# Shaping a minibinder for a Lactococcus winged helix-turn-helix protein

The target is a winged helix-turn-helix domain-containing protein from Lactococcus.

Target sequence: MIKRGDEMPKISQSERILQFIKEKGSITRLQAANEIGAFELSARIVELEREGYLFLKEPIKVKNRYGDTVRVVRYSLFGE

Starting binder sequence: MKINAKAFIRFFKKDPKAAVDQLVELALKSGDVKEFMFVHLELFEDVAKTDDEEIIKSYITLGRILKAINIAQNQ

All structures and binding effects described here are computed, not measured.

## The surface around target Phe78 and Leu56

Problem: Would the binder change L23M disrupt binding to the target?

Solution: Yes, predicted binding is weaker. Leu23, in the binder's second helix, rests against target Phe78, and methionine does too. The contacts leave the loss unexplained, though branched leucine may fit the aromatic ring better than a more flexible chain. The starting design remains the current lead.

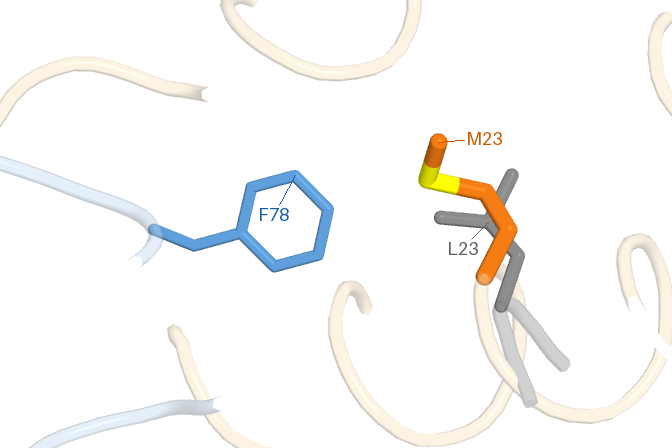
L23M beside target Phe78, with the old side chain in gray, the new one in orange and the target in blue. Only one of the repeated predictions is pictured each time, with dashes for its possible hydrogen bonds; a bond that most other predictions lack is treated as absent in the text.

Problem: Is the interaction with the target likely to be reinforced by A48E?

Solution: No, it is predicted to be severely undermined. Binder Ala48, in the third helix, has no consistent contact with the target, and the glutamate variant cannot be placed on the target reliably. A larger, charged side chain might disturb the binder's own fold. Alanine stays.

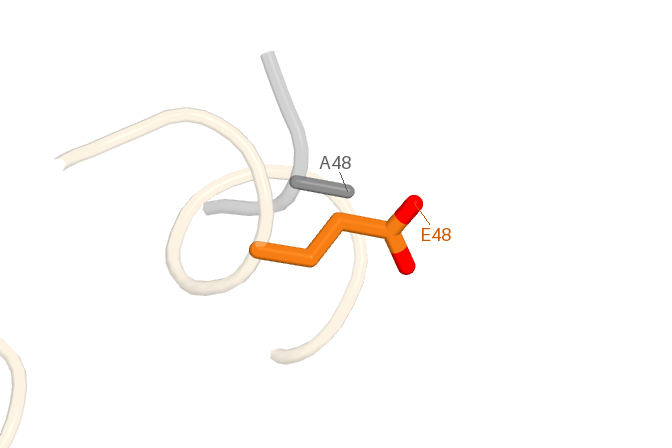
A48E, with no target residue near enough to be shown.

Problem: Does A7P turn this design into a better or a worse binder?

Solution: A far better binder, by prediction. Ala7, in the binder's first helix, only grazes target Leu56 and Ser76, whereas proline sits against both. Its extra nonpolar bulk probably fills space over these strand residues. The gain comes even though binder Asn4 loses a hydrogen bond to the backbone of target Leu77, and binder Leu26 loses contact with target Leu54. This variant becomes the current lead.

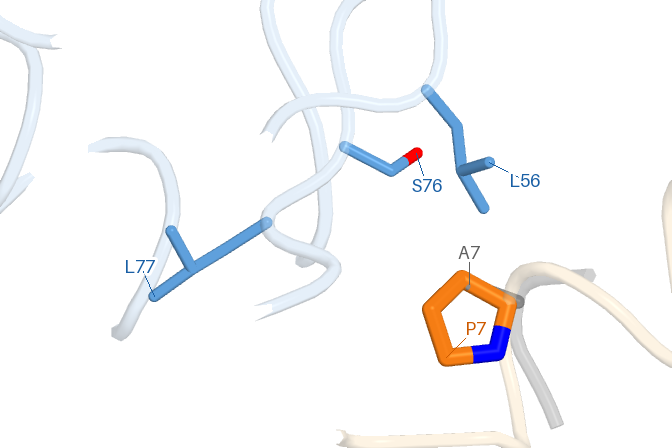
A7P with target Leu56, Ser76 and Leu77.

## The binder's N-terminal loop and the start of its first helix

Problem: Does the K2Y variant gain or lose affinity for the target?

Solution: It loses a great deal of predicted affinity. In the current lead, binder Lys2 forms a backbone-to-backbone hydrogen bond with target Glu80. Tyrosine instead bonds to the backbone of target Lys57 and lies against Lys57 and Pro59, with the binder docked differently. The aromatic ring may favor an arrangement that suits the rest of the interface less well. Lysine is kept.

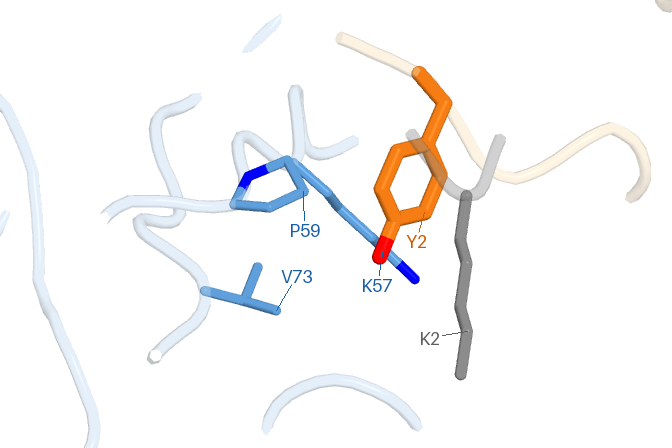
K2Y with target Lys57, Pro59 and Val73, the old binder superimposed on the new pose.

Problem: Would A5M disrupt binding to the target?

Solution: Yes, modelled binding is badly disrupted. Binder Ala5 only brushes target Phe78, and with methionine no dependable bound arrangement emerges. One reading is that this spot has room for a methyl group but not for a long side chain, so a light contact need not signal a cavity to fill. The change is dropped.

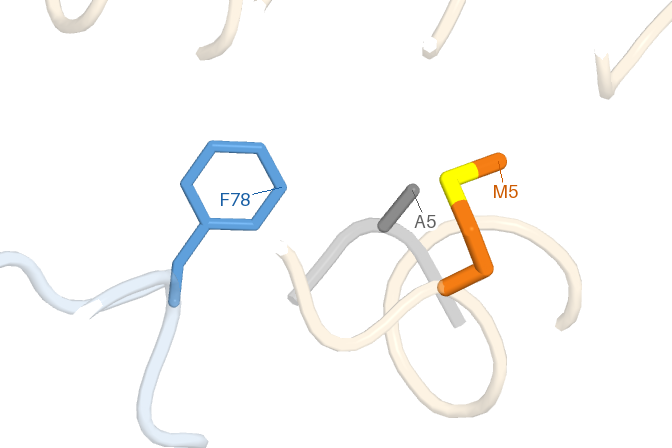
A5M beside target Phe78.

## The binder's second and third helices

Problem: Is L23Y likely to reinforce the interaction with the target?

Solution: No, it is expected to undermine it greatly. Tyrosine keeps leucine's contact with target Phe78, but binder Pro7 parts from target Leu56 and binder Val39 from target Phe78. Binder Leu26 regains target Leu54, evidently without making up the difference. The bulky ring may push neighboring side chains off the target. Leu23 stays.

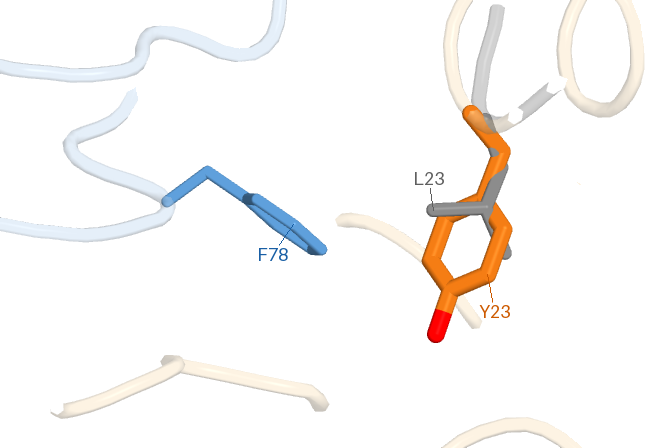
L23Y beside target Phe78.

Problem: Does F36H make for a better or a worse binder?

Solution: A worse binder, as modelled. Binder Phe36, in the third helix, spans target Leu54 and Phe78. Histidine reaches only Phe78, although binder Leu26 picks up a contact with Leu54. A smaller, more polar ring is probably a poorer cover for this hydrophobic pair. The current lead keeps phenylalanine.

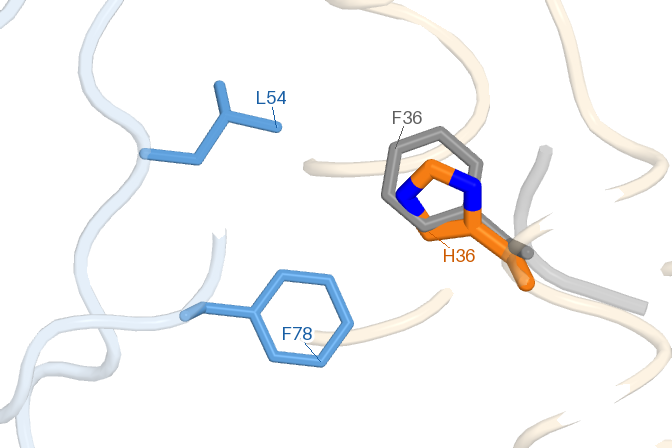
F36H with target Leu54 and Phe78.

Problem: Is affinity for the target gained or lost in the Q22D variant?

Solution: Computed affinity falls sharply. Binder Gln22, in the second helix, lies against target Lys57 and hydrogen-bonds to its backbone. Aspartate retains both interactions and also meets target Leu56, so the local contacts do not explain the drop. Elsewhere, binder Lys29 comes near the likewise positive target Lys57, and binder Phe36 leaves target Leu54. The shorter side chain may keep its hydrogen bond only by shifting the binder unfavorably. Gln22 is retained.

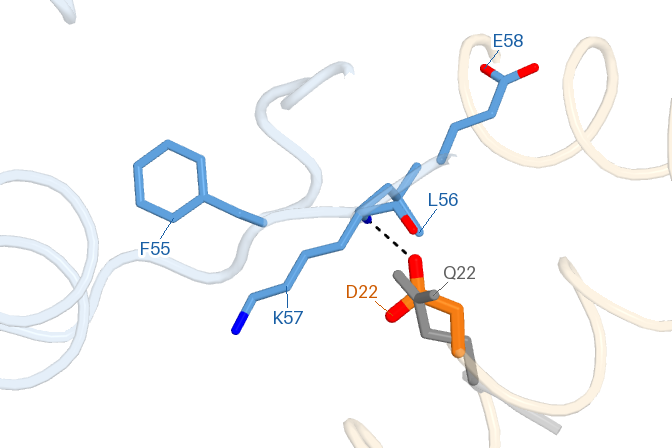
Q22D with target Phe55, Leu56, Lys57 and Glu58.

Problem: Would L23M disrupt binding now that the binder carries Pro7?

Solution: Yes, binding is again predicted to weaken. Methionine still meets target Phe78, as leucine does, but this time binder Phe36 loses target Leu54. A different shape at position 23 may unsettle the side chains gathered around Phe78. The current lead is unchanged.

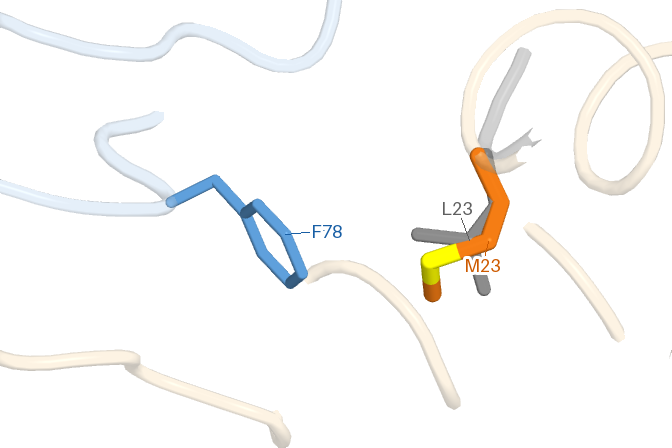
L23M in the Pro7 binder, beside target Phe78.

Problem: Is the interaction likely to be reinforced by F36Y?

Solution: No, the prediction leaves it about as it is. Like phenylalanine, binder Tyr36 covers both target Leu54 and Phe78. Set beside the histidine variant, this suggests that a six-membered aromatic ring reaching both residues suits the site, while the hydroxyl adds little. Phe36 stays.

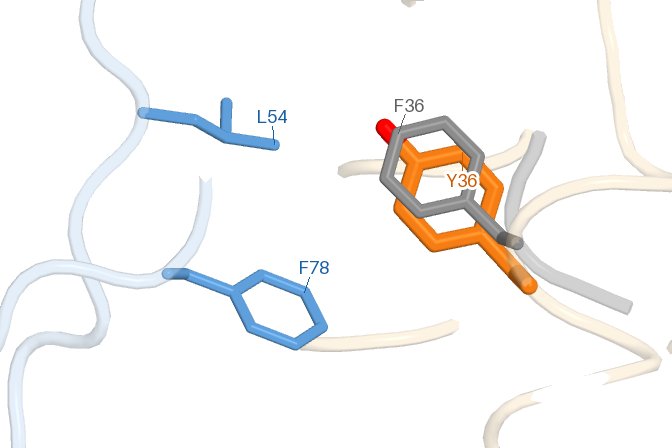
F36Y with target Leu54 and Phe78.

## The binder's first helix along the target's strands

Problem: Does P7V turn the current lead into a better or a worse binder?

Solution: Neither; predicted binding stays comparable. Valine keeps proline's contacts with target Leu56 and Ser76 and adds Phe78, while binder Phe11 gains target Leu56. These additions bring no clear benefit. Since valine does about as well, proline's advantage over alanine probably comes from compact nonpolar bulk more than from its rigid ring. Pro7 is carried forward.

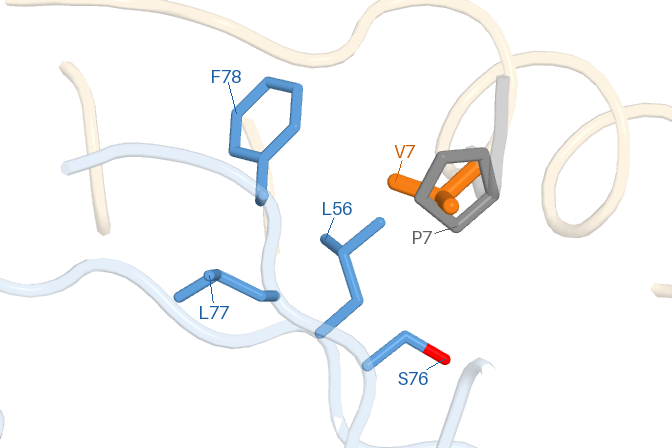
P7V with target Leu56, Ser76, Leu77 and Phe78.

Problem: Does the K14S variant gain or lose affinity for the target?

Solution: It gains predicted affinity. Binder Lys14 forms a salt bridge with target Glu58, but also brings its positive charge close to target Arg74. Small, neutral serine hydrogen-bonds to Glu58 without that like-charge pairing. Relief of repulsion plausibly outweighs the lost salt bridge, a reminder to judge a charge by all of its neighbors. This variant, carrying A7P and K14S, becomes the current lead.

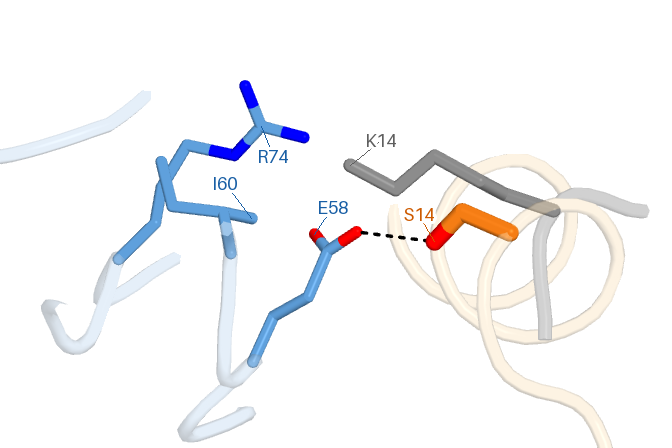
K14S with target Glu58, Ile60 and Arg74.

Problem: Would F8I disrupt binding to the target?

Solution: Yes, and the computed loss is large. Binder Phe8 lies across target Leu56 and Phe78. Isoleucine still touches both, but binder Asn4 loses its backbone hydrogen bond with target Phe78, binder Val39 leaves the same residue, and binder Phe36 leaves target Leu54. The broad, flat ring may seat the surrounding interface in a way that a smaller, branched side chain cannot. Phe8 is kept.

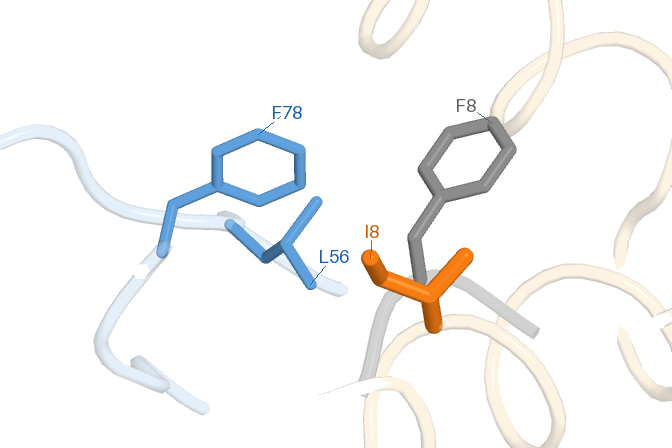
F8I with target Leu56 and Phe78.

## In and behind the cluster around target Phe78

Problem: With Pro7 and Ser14 both in the binder, is L23M likely to reinforce the interaction?

Solution: No, the modelled interaction is undermined. Both side chains contact target Phe78, and no other contact changes. The loss of target Leu54 by binder Phe36, seen earlier, therefore cannot be the general reason that methionine fares worse. A subtler matter of shape or flexibility is more likely, and a preference for leucine's shape would also fit the tyrosine result. Leucine remains.

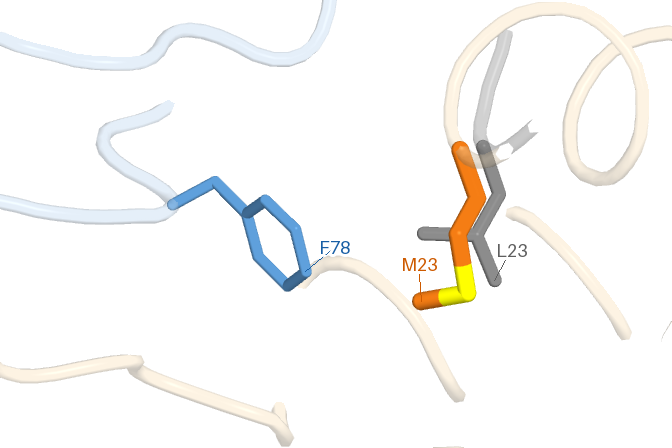
L23M in the binder carrying Pro7 and Ser14, beside target Phe78.

Problem: Does M37G yield a better or a worse binder?

Solution: A worse one, according to the prediction. Neither methionine nor glycine at binder position 37 makes lasting contact with the target, yet neighboring Phe36 loses its hold on target Leu54. Glycine tends to destabilize helices and offers no side chain for packing, so it may loosen the third helix where it presents Phe36. The change is set aside.

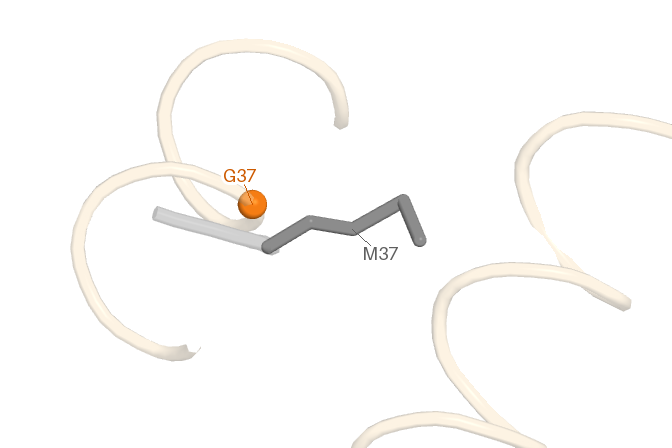
M37G, with no target residue close enough to appear.

Problem: Does the F38Y variant gain or lose affinity?

Solution: Neither; expected affinity is essentially unchanged. Binder position 38, also in the third helix, has no persistent target contact with either ring. Tyrosine preserves the aromatic bulk, and its hydroxyl appears to be tolerated. The current lead keeps Phe38.

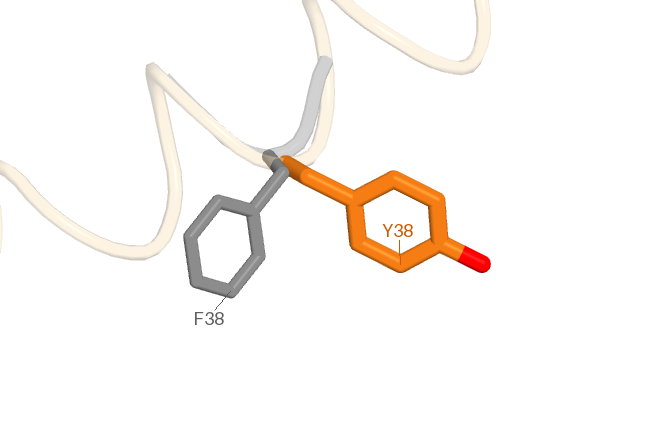
F38Y, with no target residue within drawing range.

## The binder's loop beside target Phe78

Problem: Would N4D disrupt binding to the target?

Solution: No, predicted binding looks undisturbed. Binder Asn4 and its aspartate replacement make the same backbone-to-backbone hydrogen bond with target Phe78. That bond uses no side-chain atoms, which probably explains why a similarly sized residue serves despite its negative charge. Asn4 stays.

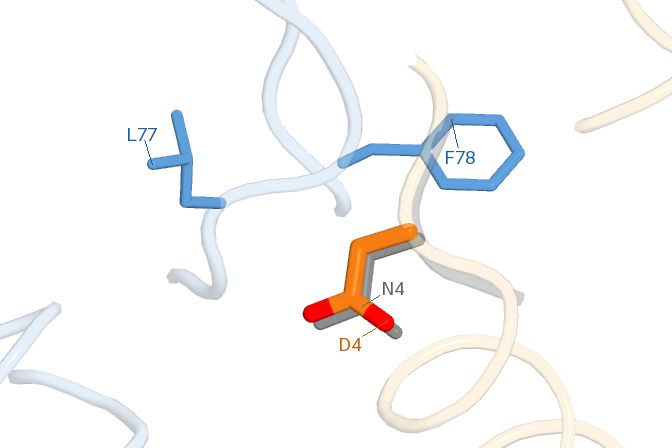
N4D with target Leu77 and Phe78.

Problem: Is the interaction with the target likely to be reinforced by I3M?

Solution: No, it is computed to stay much the same. Binder Ile3 leans on target Phe78, and the longer methionine reaches Leu54 as well. The cost of ordering a more flexible side chain may offset the added contact. Ile3 is retained.

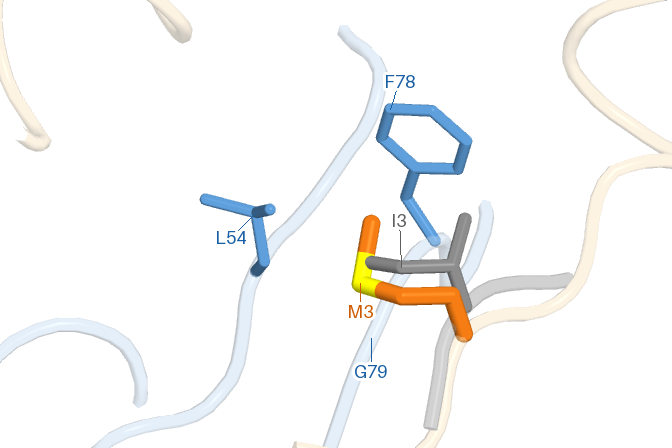
I3M with target Leu54, Phe78 and Gly79.

## The interface as a whole

The best design overall carries A7P and K14S, and is predicted to bind far better than the starting design, with a confidently modelled interface.

Final binder sequence: MKINAKPFIRFFKSDPKAAVDQLVELALKSGDVKEFMFVHLELFEDVAKTDDEEIIKSYITLGRILKAINIAQNQ

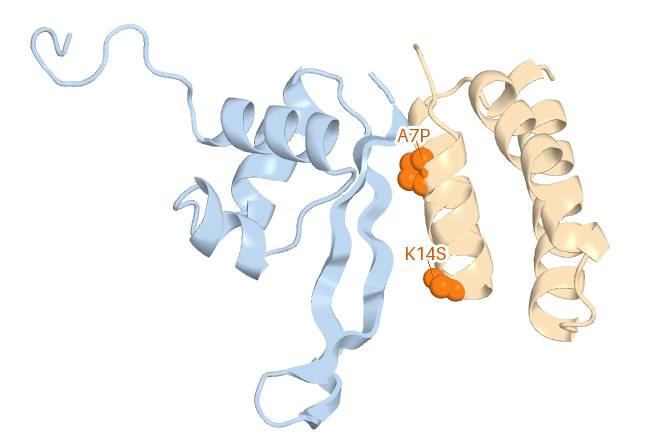
The final complex, with the target in pale blue, the binder in pale orange and the side chains changed by A7P and K14S as orange spheres.

The predictions favor a closely fitted hydrophobic cover over target Leu54, Leu56 and Phe78. Target Phe78 is the hub, surrounded by binder Ile3, Phe8, Leu23, Leu26, Phe36 and Val39, while target Leu56 meets binder Pro7, Phe8 and Phe11. Among the binder residues tried, the preferences are compact proline or valine at position 7, phenylalanine at 8, leucine at 23, and phenylalanine or tyrosine at 36. Position 3 accepts isoleucine or methionine.

Around this patch, the predictions favor neutral hydrogen-bonding side chains at two binder positions: serine at 14 for target Glu58, and glutamine at 22 for the backbone of target Lys57. Positive charge is not excluded, since binder Arg10 pairs with target Glu58 and bonds to target Ser76 despite lying near target Arg74, though no variant tests it. Binder positions 2 and 4 bond through their backbones to target Glu80 and Phe78, and position 4 takes asparagine or aspartate.

The predictions argue against tyrosine at binder position 2, methionine at 5, isoleucine at 8, aspartate at 22, methionine or tyrosine at 23, and histidine at 36. They also disfavor glycine at 37 and glutamate at 48, which suggests that the helix behind the contacts needs preserving too.